Designing an antibody against a Clostridium VanZ-like protein

How does an antibody grip a surface where charged lysines lie among aromatic rings and aliphatic side chains? Nonpolar groups favor burial, while charges need water or a partner. That is the problem at this mostly helical site on a VanZ-like domain-containing protein from Clostridium.

The target sequence: MNKKLKWFLLIAWMCIIFWFSHQPSIQSDEQSYLVISMLRTIGINFNGIFGELSNFIIRKLGHFTEYFILYILFYNVLKEYFKFKSSILLSIVFVFLYACSDEFHQLFVIGREGSIKDVILDTSGGMMGMLIVYIKNKIKYVSTL

The starting antibody Fv: VH: QVQLVQSGAEVKKPGSSVKVSCKASGGDIIEYRISWVRQAPGQGLEWMGWILLFVEKSNYAQKFQGRVIITADESSNTAYMELNSLKSEDTAVYYCAKIDLGLLTDDDGDDGTELDIWGQGTMVTVSS VL: DIVLTQTPLSLPVSLGDQASISCRSSQSVVDSNGNNNLHWYLQKPGQSPKLLIYKASNRASGVPDRFSGSGSGTDFTLKISRVEAEDLGVYFCSQVVDKTTYTFGAGTKLELK

Residues are numbered sequentially along each chain, without an antibody numbering scheme. Nothing here is measured: every structure and every effect on binding is a model's prediction. Each design is built from and compared with the best so far, called the reference, which is initially the starting antibody.

What happens with glutamine in place of heavy-chain Phe54, in CDR-H2?

Result: The mutation is predicted to diminish binding. The phenylalanine nestles among target Phe84, Tyr134, Asn137, Lys138 and Tyr141, whereas the glutamine design cannot be placed reliably. A polar amide probably substitutes poorly for a ring among these aromatic neighbors. The reference stays.

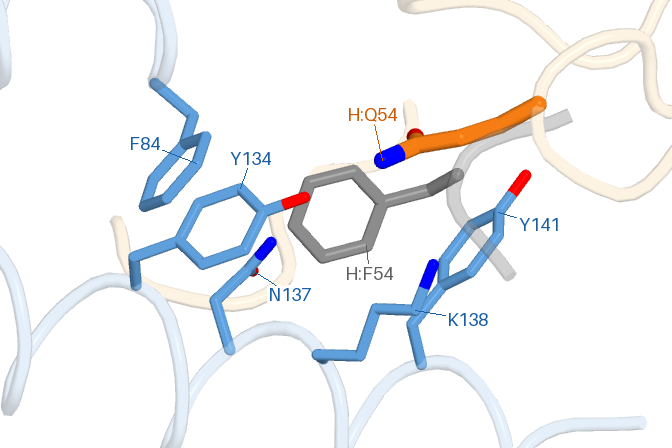
Glutamine (orange) in place of heavy-chain Phe54 (gray), with target Phe84, Tyr134, Asn137, Lys138 and Tyr141 (blue). Throughout, dashed lines are the polar contacts of just the one model drawn; only those that persist from model to model count as bonds in the text.

How about glycine in place of heavy-chain Asp28, in CDR-H1?

Result: This is predicted to be deleterious and is dropped. The aspartate rests against target Lys83; with glycine, the binding geometry is uncertain. Removing an acid beside a lysine, or loosening the loop, could be responsible.

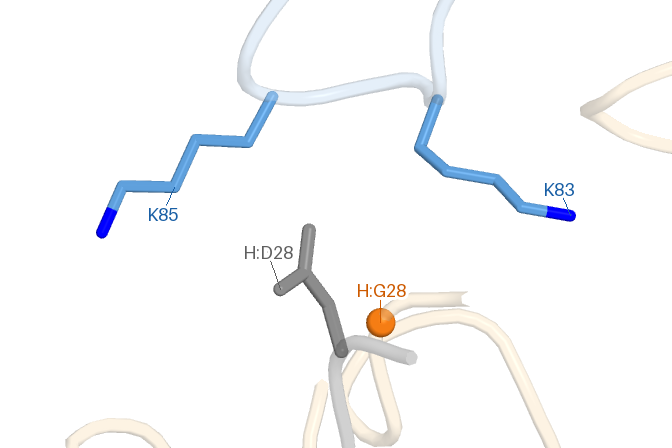
Glycine in place of heavy-chain Asp28, near target Lys83 and Lys85.

What does glutamate do in place of heavy-chain Leu103, in CDR-H3?

Result: The predicted effect is neutral, so the reference stands. Leucine touches target Asn137 and Tyr141, while glutamate finds no lasting partner. The antibody shifts, and heavy-chain Asp100 gains a salt bridge to target Lys83 as heavy-chain Glu31 and Leu52 lose contacts with target Tyr141. Gains and losses may cancel.

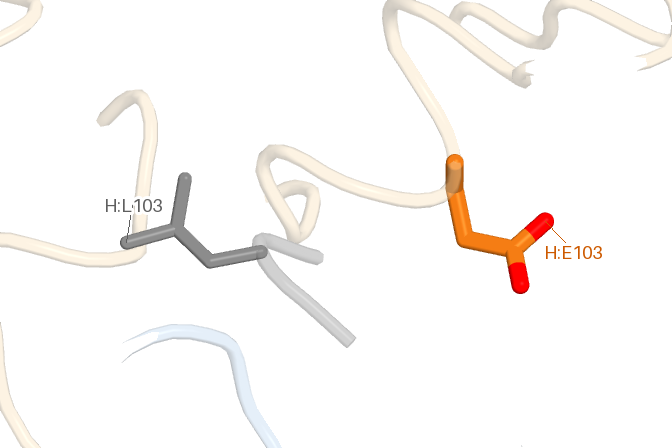
Glutamate in place of heavy-chain Leu103, with the old binder laid onto the new pose and no target residue close enough to draw.

And phenylalanine in place of heavy-chain Leu101, in the same loop?

Result: Binding is predicted to diminish, and leucine stays. It fits against target Tyr141 and Thr144, but no dependable arrangement emerges with phenylalanine. Both are hydrophobic, so the ring's size or shape is the likely difficulty.

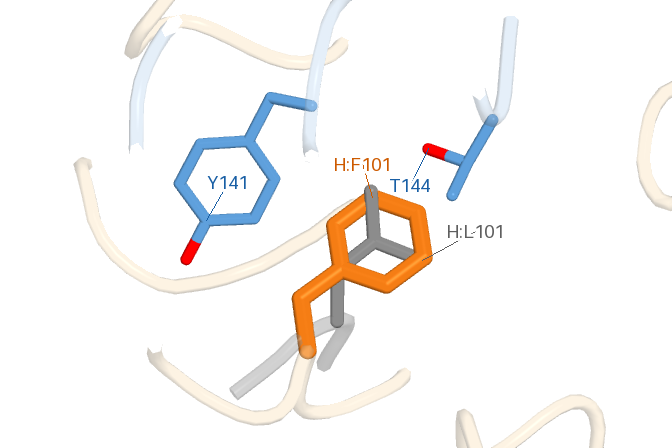
Phenylalanine in place of heavy-chain Leu101, beside target Tyr141 and Thr144.

What follows from lysine in place of heavy-chain Asp111, also in CDR-H3?

Result: The mutation is predicted to boost binding, and this design becomes the reference. Aspartate lies against target Thr144, whereas lysine only grazes target Lys140. These contacts do not explain the gain, and simple charge matching would suggest the opposite.

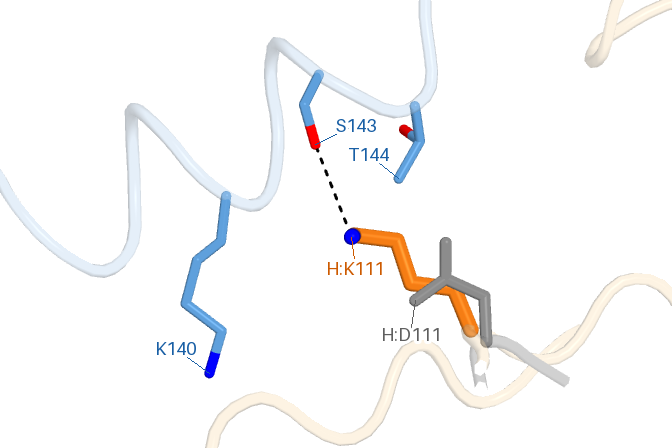
Lysine in place of heavy-chain Asp111, near target Lys140, Ser143 and Thr144.

Suppose we put alanine in place of heavy-chain Val55, in CDR-H2, and isoleucine in place of heavy-chain Leu101?

Result: The pair is predicted to be strongly deleterious and is discarded. Val55 covers target Lys138, Tyr141 and Val142, and Leu101 also meets Tyr141; the new design has no trustworthy placement. Alanine offers less nonpolar surface and isoleucine branches closer to the backbone, so either could spoil the fit.

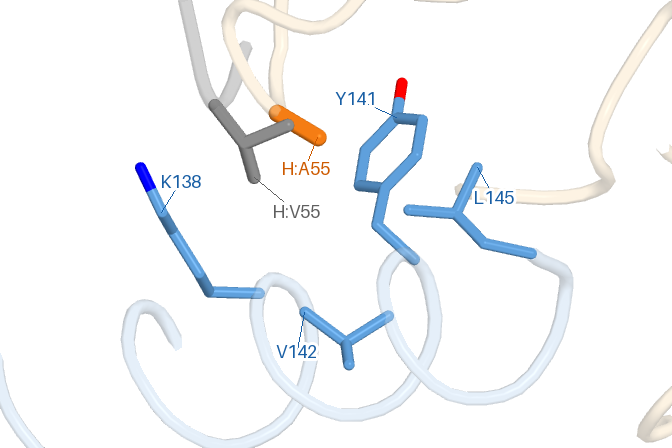
Alanine in place of heavy-chain Val55, with target Lys138, Tyr141, Val142 and Leu145.

What about threonine in place of heavy-chain Asp28, with glutamate in place of heavy-chain Asp106, in CDR-H3?

Result: Predicted binding diminishes sharply, so neither is kept. In the reference, Asp28 brushes target Lys83 and Lys85, while Asp106 forms salt bridges with target Lys6 and Lys79, close to the like-charged Glu80. The new contacts are uncertain. Threonine removes a charge and glutamate moves one farther out, but their effects cannot be separated.

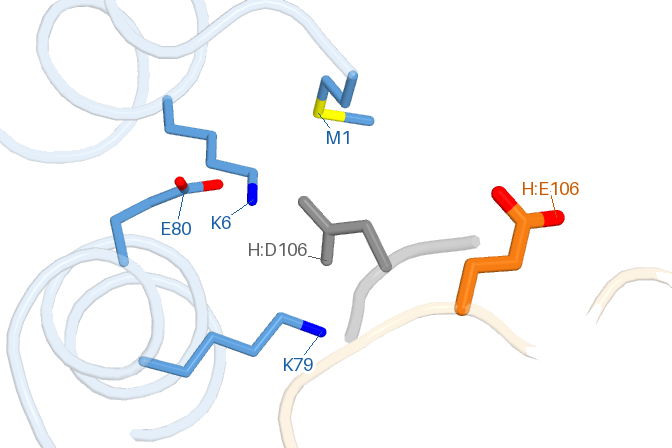
Glutamate in place of heavy-chain Asp106, laid onto the earlier pose, near target Met1, Lys6, Lys79 and Glu80.

How does the antibody fare with valine in place of heavy-chain Arg33, in CDR-H1, and leucine in place of heavy-chain Phe54?

Result: Together they are predicted to diminish binding greatly, and the reference holds. Arg33 hydrogen-bonds to the side chain and backbone of target Thr144, which valine's side chain cannot do. Leucine lacks the ring that sits between target Phe84, Tyr134 and Tyr141. Either loss might explain why the model finds no convincing complex.

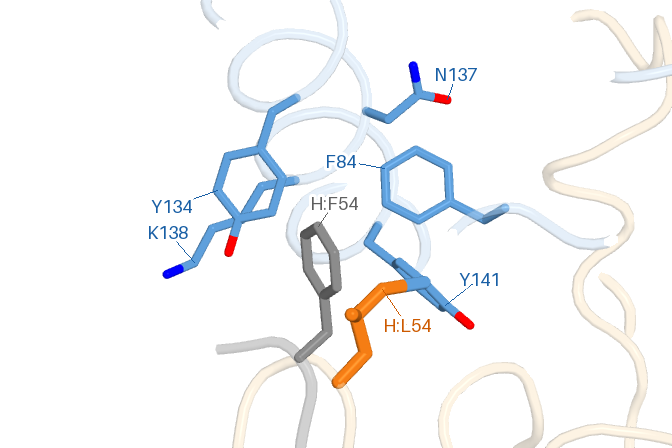
Leucine in place of heavy-chain Phe54, among target Phe84, Tyr134, Asn137, Lys138 and Tyr141.

What comes of arginine in place of heavy-chain Glu31, in CDR-H1?

Result: It is predicted to be beneficial, giving a new reference that also retains Lys111. Glu31 hydrogen-bonds to the backbone of target Phe84 and, through its own backbone, to target Tyr141; arginine holds no persistent contact. Heavy-chain Asp28 and Ile30 now engage Phe84 instead, although heavy-chain Arg33 loses its bonds to target Thr144. The benefit may come indirectly from this rearrangement.

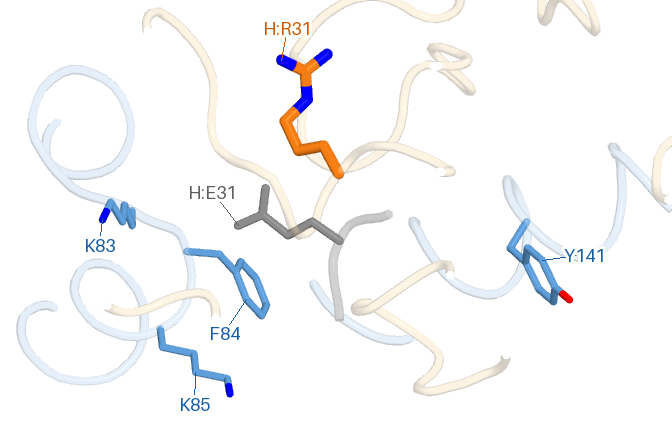
Arginine in place of heavy-chain Glu31, near target Lys83, Phe84, Lys85 and Tyr141.

Now, what of leucine in place of heavy-chain Ile30, in CDR-H1, and isoleucine in place of light-chain Val97, in CDR-L3?

Result: The combination is predicted to be neutral and is not adopted. Leucine keeps isoleucine's contact with target Phe84 and adds a backbone hydrogen bond to target Tyr141; neither light-chain residue engages the target steadily. Heavy-chain Arg33 regains target Thr144, but heavy-chain Glu74, in the framework, loses target Lys83 and Phe84, perhaps an even trade.

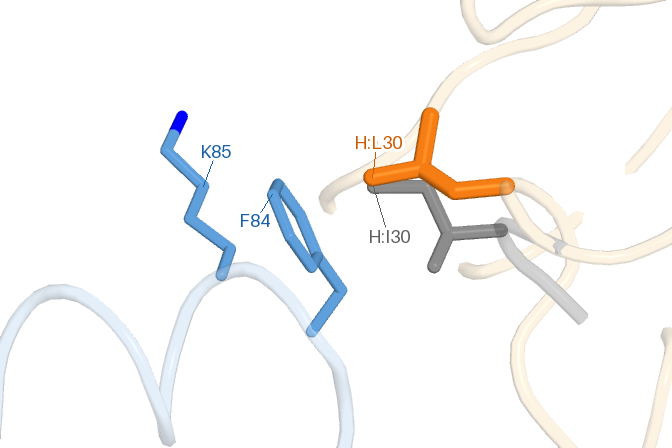
Leucine in place of heavy-chain Ile30, beside target Phe84 and Lys85.

What if CDR-H3 carries aspartate in place of heavy-chain Leu103 and proline in place of heavy-chain Leu104?

Result: A boost in binding is predicted, and both mutations enter the reference. Leu103 touches target Asn137, Lys140 and Tyr141, and Leu104 touches target Phe84 and Asn137. After a shift in pose, Asp103 hydrogen-bonds to target Tyr75, while Pro104 lies against target Lys136, Asn137 and Lys140. Heavy-chain Arg31 gains hydrogen bonds to Tyr75 and Asn137. Proline may stiffen the loop while aspartate anchors it, but neither can be credited alone.

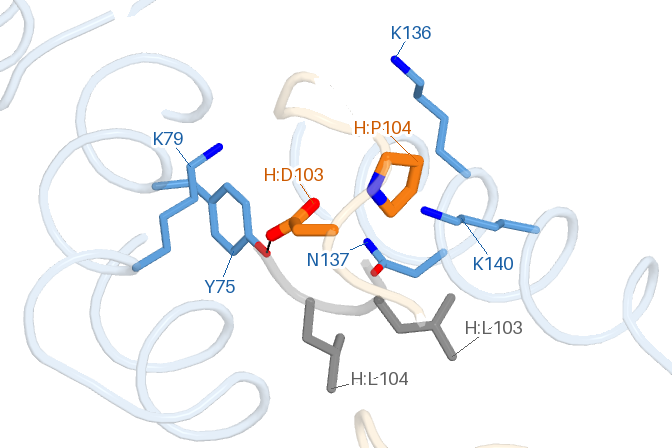
Aspartate and proline in place of heavy-chain Leu103 and Leu104, with the old binder laid onto the new pose, near target Tyr75, Lys79, Lys136, Asn137 and Lys140.

What happens with phenylalanine in place of both heavy-chain Leu52, in CDR-H2, and heavy-chain Gly102, in CDR-H3?

Result: This is predicted to be highly deleterious, leaving the reference unchanged. Leu52 leans on target Tyr141, and the backbone of Gly102 hydrogen-bonds to that same residue. The new complex cannot be modelled with confidence, possibly because one or both rings crowd the tyrosine.

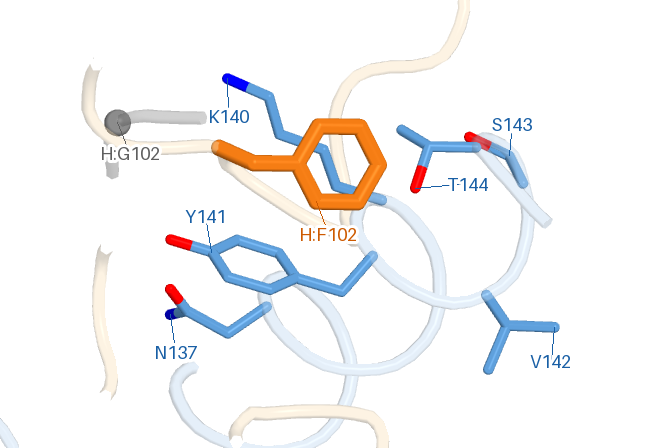
Phenylalanine in place of heavy-chain Gly102, laid onto the earlier pose, near target Asn137 and Lys140 through Thr144.

And isoleucine in place of light-chain Thr101, in CDR-L3?

Result: Predicted binding is essentially unchanged, and threonine stays. Neither side chain keeps in touch with the target, which probably explains the indifference, although heavy-chain Arg31 picks up a contact with target Tyr141.

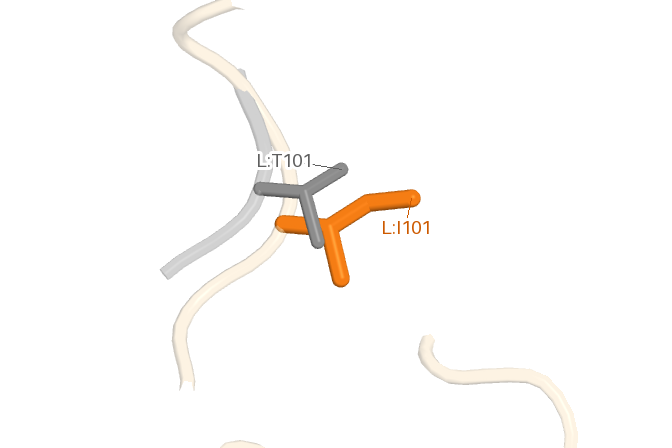
Isoleucine in place of light-chain Thr101, with no target residue close enough to draw.

What do we expect from phenylalanine in place of heavy-chain Leu101, this time with arginine in place of heavy-chain Thr105, in CDR-H3?

Result: The pair is predicted to diminish binding severely and is set aside. Leu101 contacts target Lys140, Tyr141 and Thr144, while Thr105 touches target Tyr75 and hydrogen-bonds to target Lys79. The new arrangement is unresolved. Phenylalanine alone is unfavorable in the starting antibody, and arginine may add bulk and repulsion near Lys79.

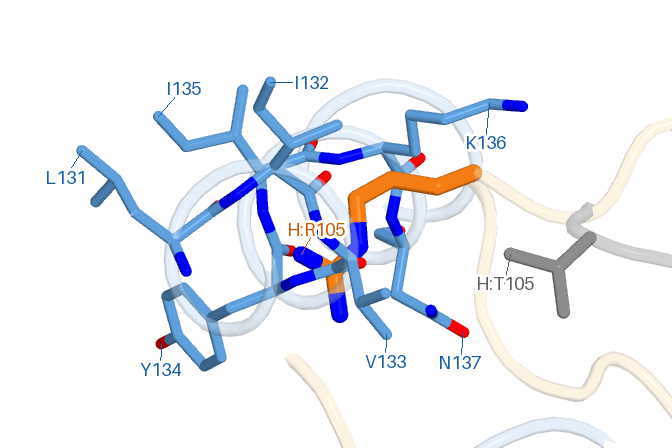
Arginine in place of heavy-chain Thr105, laid onto the earlier pose, with target Leu131 through Asn137.

How about arginine in place of heavy-chain Asp103 and tyrosine in place of heavy-chain Pro104?

Result: These are predicted to be very deleterious together, and neither is retained. Asp103 bonds to target Tyr75 and Pro104 sits by target Lys136, Asn137 and Lys140; their replacements yield no reliable structure. Reversing a charge near lysines and exchanging a compact, rigid residue for a bulky one are both plausible causes.

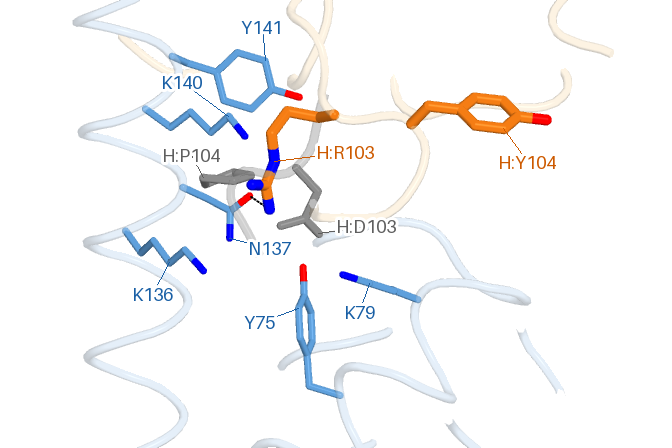
Arginine and tyrosine in place of heavy-chain Asp103 and Pro104, near target Tyr75, Lys79, Lys136, Asn137, Lys140 and Tyr141.

The best design overall carries heavy-chain Arg31, Asp103, Pro104 and Lys111. It is predicted to bind far better than the starting antibody, and its interface is modelled with confidence.

Its sequence: VH: QVQLVQSGAEVKKPGSSVKVSCKASGGDIIRYRISWVRQAPGQGLEWMGWILLFVEKSNYAQKFQGRVIITADESSNTAYMELNSLKSEDTAVYYCAKIDLGDPTDDDGDKGTELDIWGQGTMVTVSS VL: DIVLTQTPLSLPVSLGDQASISCRSSQSVVDSNGNNNLHWYLQKPGQSPKLLIYKASNRASGVPDRFSGSGSGTDFTLKISRVEAEDLGVYFCSQVVDKTTYTFGAGTKLELK

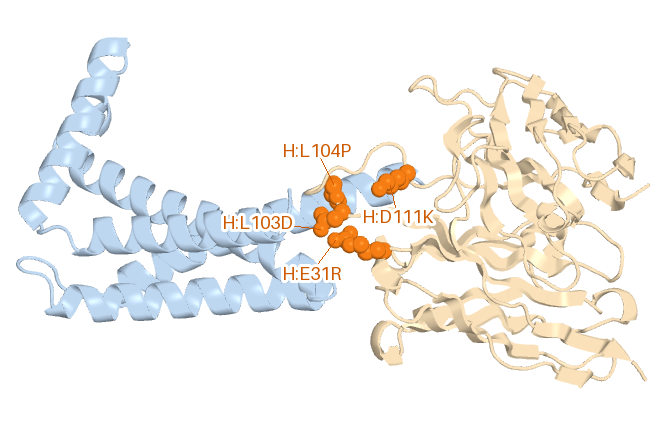
The final complex, with the target pale blue, the antibody pale orange and the changed side chains as orange spheres.

So what does this target want? The predictions favor a closely fitted core around target Tyr141, supplied by the heavy chain: an aromatic ring at 54, aliphatic side chains at 52, 55 and 101, and glycine at 102. The light chain adds only a contact between its Thr100 and target Leu145.

Around that core, they favor well-placed polar partners. Heavy-chain Arg31 bonds to target Tyr75, Asn137 and Tyr141, and heavy-chain Arg33 to target Thr144. Heavy-chain Asp103, paired with Pro104, and heavy-chain Thr105 meet target Tyr75. Heavy-chain Asp28, Glu74, Asp106 and Asp108 face target lysines. Yet acid is no universal answer, since basic residues are preferred at heavy-chain 31 and 111.

In the heavy chain, the predictions argue against glutamine at 54, glycine at 28 and phenylalanine at 101. With less certainty, because the evidence comes from paired mutations, they also discourage reshaping the other core residues or putting bulky or positive side chains at 103 through 105.